A tyrosine on a loop marks this site on the target, an SRPBCC family protein from unclassified Chloroflexota. Nearby, a helical stretch presents aliphatic side chains, followed by polar and basic ones.

Target: MSQTVGGQDDGQVLRAHIDQFVRAPIERVYAAYVDPALMPKWMGIKAVTNVSGPLDRPGSTFVEVVYGPYRPRSEVLAAEPPVLHDMGGRGPVGIGWRWTTRFAVKDEGTEITFDEEVRFPAGLISGLLRRSQEGGRMERGARALLAKFAELVEAGET

Starting minibinder, 91 residues: DDDDDDDFDGLTREEALLIVVLKIARDEGVFDPQKSGEENAEAFKDFIENDADDDTKELVEEIIDLLGLKDLDELVERLKKQYDKYDKLDQ

Binder helix 1 spans the site, from that tyrosine, target Tyr67, to target Ile125, Leu128 and Gln133. Helix 3 also meets the helical stretch, while helix 4 lies against the tyrosine's loop. All structures and outcomes here are computed predictions, with nothing measured in a lab. Each step modifies the best design so far, called the parent.

## Step 1: D6F, L59Y

Against the parent, this pair is at a large disadvantage in predicted binding. Binder Asp6 has no stable partner, whereas Phe6 rests on target Pro69 and Arg71. Binder Tyr59 keeps leucine's contacts with target Leu128, Arg131 and Ser132 and adds a hydrogen bond to the Leu128 backbone. These added contacts do not explain the loss.

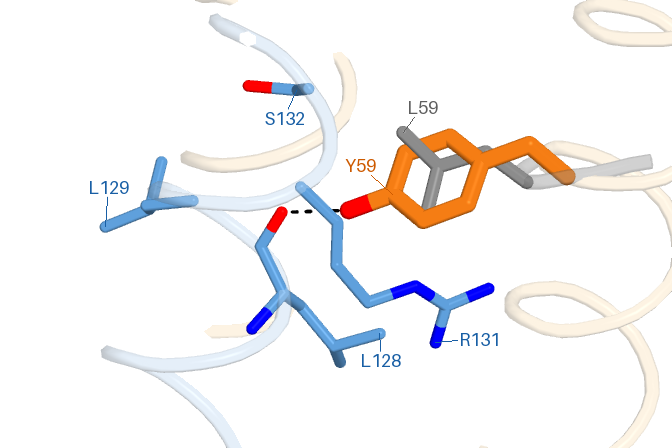
L59Y, with the old side chain gray, the new one orange, and target Leu128, Arg131 and Ser132 blue. These views use one predicted model apiece and draw its polar contacts as dashes; a bond that most other predictions lack is treated as absent in the text.

## Step 2: D6E, K23A

This variant is predicted to gain affinity and becomes the parent. Binder Glu6 hydrogen-bonds to the backbone of target Leu124, Ile125 and Ser126, and to the Ser126 side chain. These residues begin a helix, where free backbone amides suit a carboxylate. Binder Ala23 largely gives up lysine's contacts with target Leu129 and Gln133. Helix capping plausibly helps, but either substitution could be responsible.

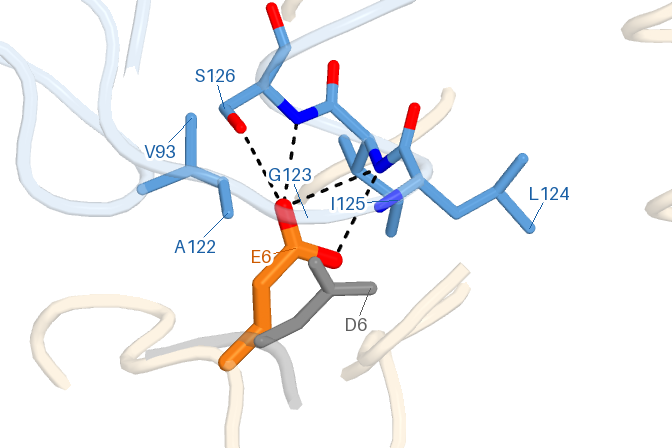
D6E beside target Gly123, Leu124, Ile125 and Ser126.

## Step 3: D27Y, Y86S

The pair is modelled as affinity-neutral, so the parent stays. Binder Tyr27 trades aspartate's hydrogen bond to target Gln133 for packing against Gln133 and Gly141. Binder Ser86 still touches target Gly68 but loses tyrosine's reach to Tyr67 and Pro69. Gains and losses may cancel.

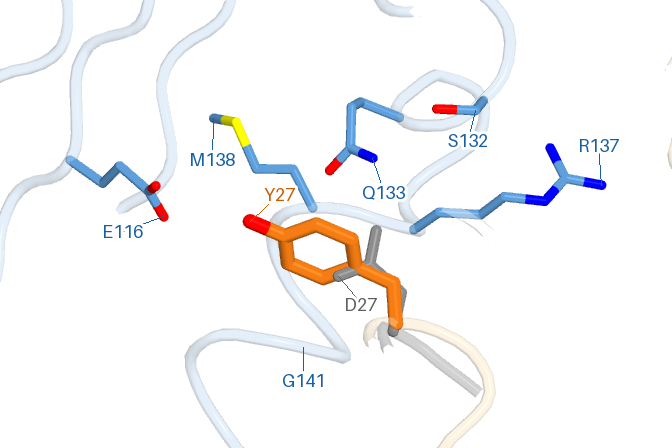
D27Y near target Gln133, Arg137 and Gly141.

## Step 4: L59V, E62R

Predicted affinity is similar to that of the parent, which is retained. Binder Val59 holds target Leu128 and Arg131 but no longer reaches Ser132. Reversing the charge at binder position 62 breaks its salt bridge to target Arg131, leaving the new arginine against Leu128. Binder Glu58 takes over the bridge, which may cushion the change.

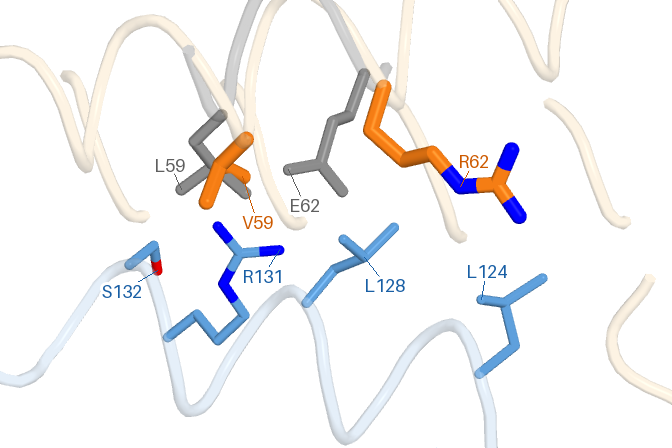
L59V and E62R with target Leu128, Arg131 and Ser132.

## Step 5: L11Y, L17W

Predicted binding favors the parent by a wide margin. Binder Tyr11 extends beyond leucine's contact with target Pro69 to Tyr70 and Pro92, and hydrogen-bonds to the Pro69 and Arg71 backbone. Binder Trp17 spreads from target Ile125 onto Leu124 and Leu128. The rings may be too bulky here, though the contacts alone show no cause.

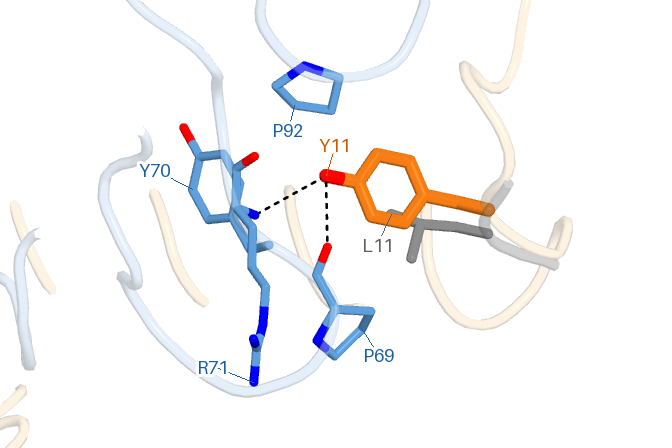
L11Y among target Pro69, Tyr70, Arg71 and Pro92.

## Step 6: V20F, L89M

This variant is expected to lose a great deal of affinity and is dropped. Binder Val20 sits on target Leu128 and Leu129, and phenylalanine also reaches Val93 and Ile125. In helix 4, binder Met89 adds target Pro69 to its Gly68 contact. Binder Ala16 and Leu66 lose their hold on the target helix, suggesting that the ring wedges the surfaces apart, although V20F is not tested alone.

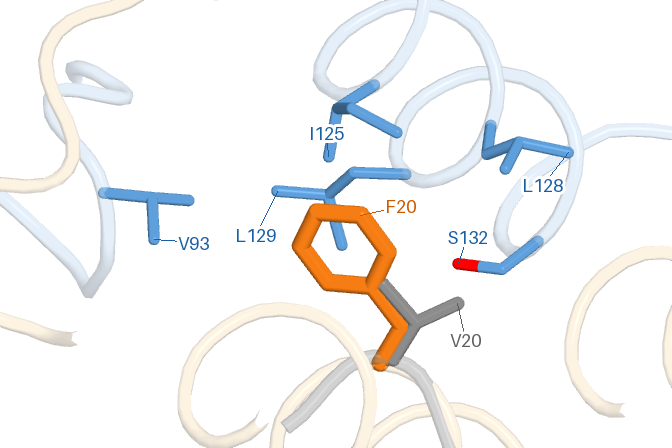
V20F with target Val93, Ile125, Leu128 and Leu129.

## Step 7: L59Y, E62A, Y83L, Y86R

The set is modelled as strongly affinity-reducing and is discarded. Binder Tyr59 again bonds to the target Leu128 backbone, while Ala62 forfeits the salt bridge to target Arg131. In binder helix 4, Leu83 still touches target Tyr67 but loses a backbone hydrogen bond, and Arg86 leaves that loop altogether. The blame cannot be divided among so many changes.

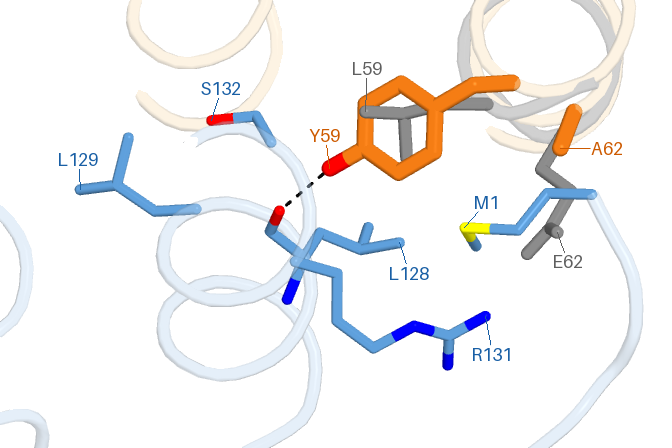
L59Y and E62A beside target Leu128, Arg131 and Ser132.

## Step 8: I24E, R26W, E28M, D87E

Computed affinity is about level with the parent's, and nothing is carried forward. Binder Glu24 exchanges packing against target Ser132 for a salt bridge to Arg137. Binder Arg26 bonds to the backbone of target Met43 and Gly44; tryptophan keeps the Gly44 bond and adds packing that reaches Leu145. Binder Met28 and Glu87 lose salt bridges to target Arg140 and Lys46, respectively, perhaps offsetting those gains.

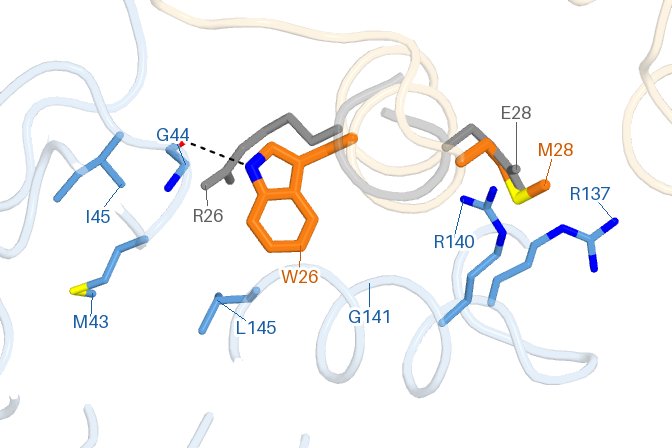
R26W and E28M with target Met43, Gly44, Arg140 and Leu145.

## Step 9: L22Q, D27E

In predicted binding, this pair ties with the parent, which stays. Binder Gln22 lies against target Tyr67 as leucine does and adds a hydrogen bond to the Val66 backbone. Binder Glu27 touches target Gln133 and Arg137 but lacks aspartate's bond to Gln133, so one polar contact may be standing in for another.

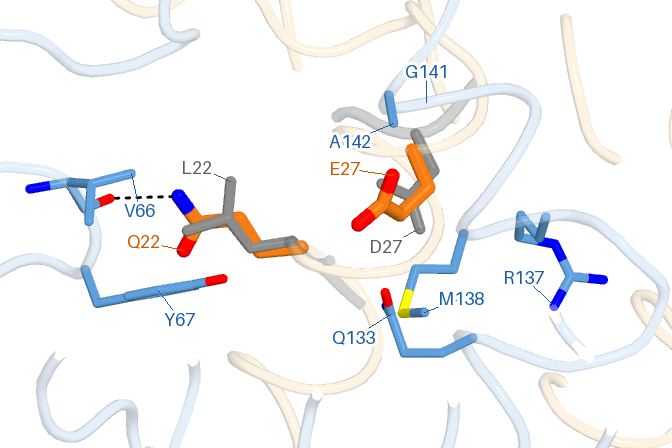
D27E and L22Q near target Val66, Tyr67, Gln133 and Arg137.

## Step 10: D7Y, R26T, L59M, L66V

This variant is predicted to lose affinity and is set aside. Binder Thr26, probably too short, loses arginine's bonds to target Met43 and Gly44. Binder Met59 slips off target Leu128, binder Val66 stays on target Leu124, and binder Tyr7 loses aspartate's faint contacts. Binder Glu6 also releases target Ser126. The missing hydrogen bonds are a plausible cause.

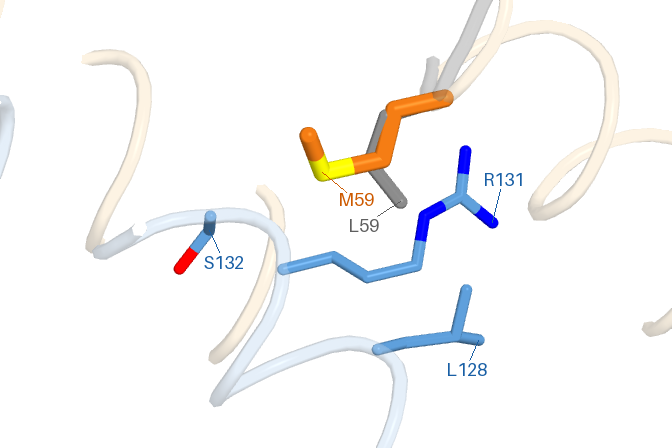
L59M beside target Leu128, Arg131 and Ser132.

## Step 11: L22G, R26Y

The pair is modelled as affinity-enhancing and is carried forward. Binder Tyr26 keeps arginine's bond to the target Met43 backbone and lays its ring against Gly44, Val66 and Tyr67. Binder Gly22 gives up most of leucine's contact with target Tyr67, which now hydrogen-bonds to the backbone of binder Ile19 and Ala23 instead of to helix 4. Removing the leucine may let the target's ring settle against helix 1, though the two effects are not separated.

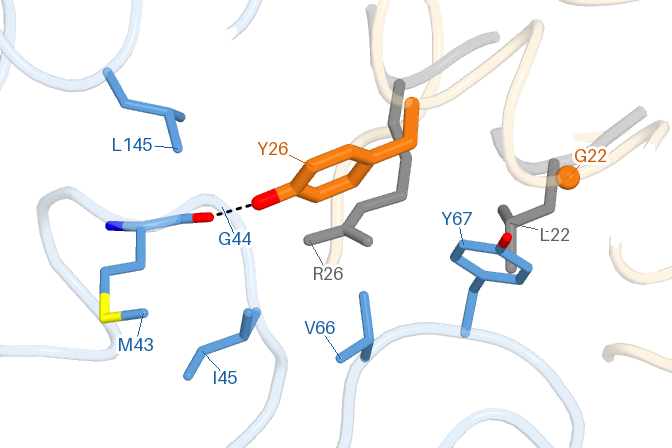
R26Y and L22G with target Met43, Gly44, Val66 and Tyr67.

## Step 12: F8L, L11M

Expected affinity is close to the parent's, so neither substitution is adopted here. In the binder's opening loop, Leu8 only grazes target Val93 and Ile125, where phenylalanine packs. Binder Met11 inherits leucine's contact with target Pro69. Both positions stay hydrophobic without growing much, which may explain the tolerance.

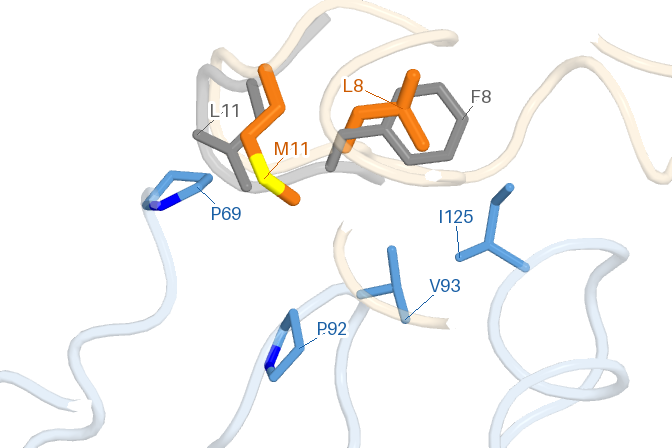
F8L and L11M near target Pro69, Val93 and Ile125.

## Step 13: L59Y, D87Q

The parent keeps a large advantage in predicted binding. Binder Gln87 loses aspartate's salt bridge to target Lys46. Binder Tyr59 repeats its bond to the target Leu128 backbone, while binder Leu66 shifts from target Leu124 to Leu128. L59Y has now accompanied three large predicted losses with different companions, suggesting that its ring disturbs the seating of helix 3.

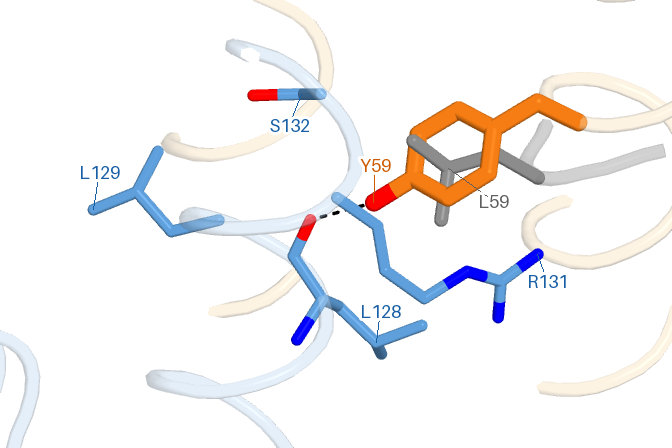
L59Y with target Leu128, Leu129, Arg131 and Ser132.

## Step 14: F8L, D9G, D27S, F31Y

This variant is expected to gain affinity and becomes the parent. Binder Ser27 preserves the hydrogen bond to target Gln133 and also touches Arg137, while the backbone of binder Ala23 gains a bond to Gln133. In the binder's loops, Leu8 keeps target Ile125 but loses Val93, Gly9 sheds marginal contacts, and Tyr31 stays on target Tyr67. The smaller serine may allow a closer approach, but the credit belongs to the set.

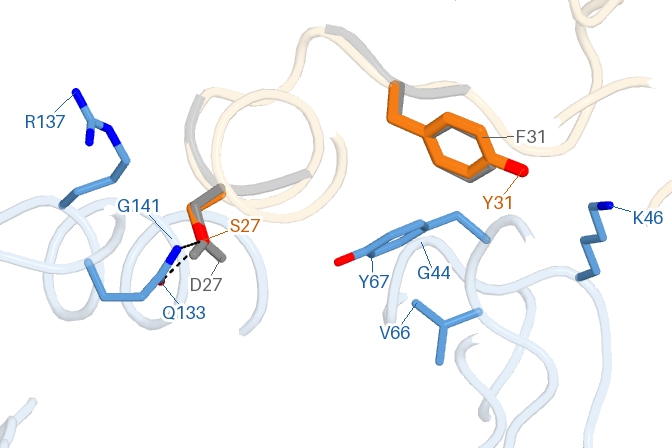
F31Y and D27S with target Tyr67, Gln133 and Arg137.

## Step 15: A16L, L17I

The pair is modelled as affinity-neutral and is not kept. Both positions in binder helix 1 touch target Ile125 before and after. The larger Leu16 finds no new partner, so its extra bulk apparently adds little.

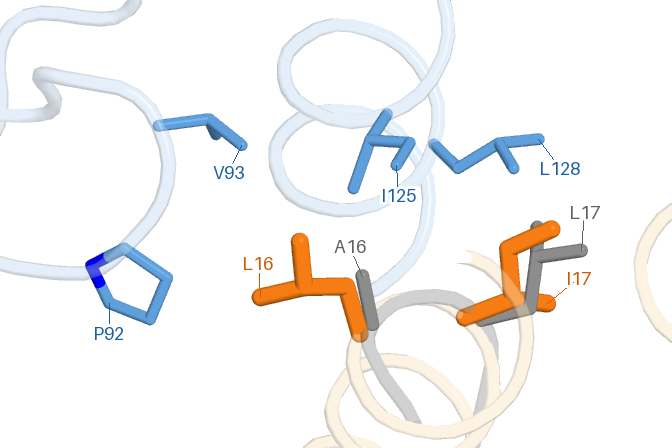
A16L and L17I near target Val93, Ile125 and Leu128.

## What the predictions favor

The best design comes from step 14 and is predicted to bind far better than the start, with a confidently modelled interface. It carries D6E, F8L, D9G, L22G, K23A, R26Y, D27S and F31Y.

Final design: DDDDDEDLGGLTREEALLIVVGAIAYSEGVYDPQKSGEENAEAFKDFIENDADDDTKELVEEIIDLLGLKDLDELVERLKKQYDKYDKLDQ

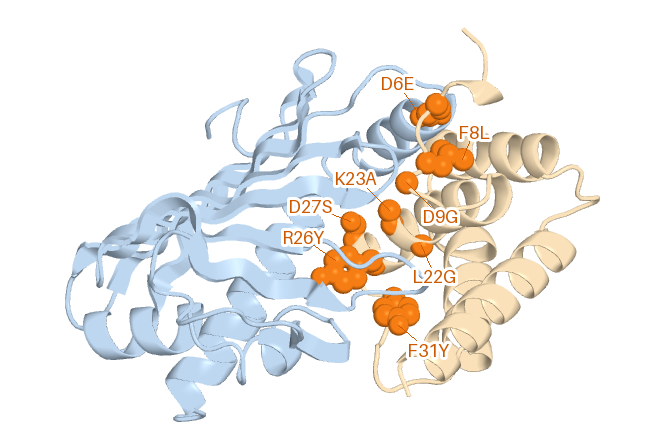
The final complex, with the target pale blue, the binder pale orange and side chains that differ from the start as orange spheres.

Around target Tyr67, the predictions favor small residues at binder positions 22 and 23, flanked by Ile19 and aromatic rings at 26, 31 and 83. Binder position 26 seems to need enough length to hydrogen-bond to the target backbone at Met43 or Gly44. Along the target's helical stretch, they favor a capping glutamate at binder position 6, aliphatic side chains at 16, 17, 20, 59 and 66, and a small polar residue at 27. Binder Glu28, Glu62, Asp87 and Asp90 pair with the target's surrounding arginines and Lys46, although some of these bridges appear replaceable.

The predictions argue against aromatic rings at binder position 59 and, less certainly, at 6, 11, 17 and 20, all tested only alongside other substitutions. Each of those rings adds contacts in a design predicted to bind far worse, so fit appears to matter more to this target than extra contact.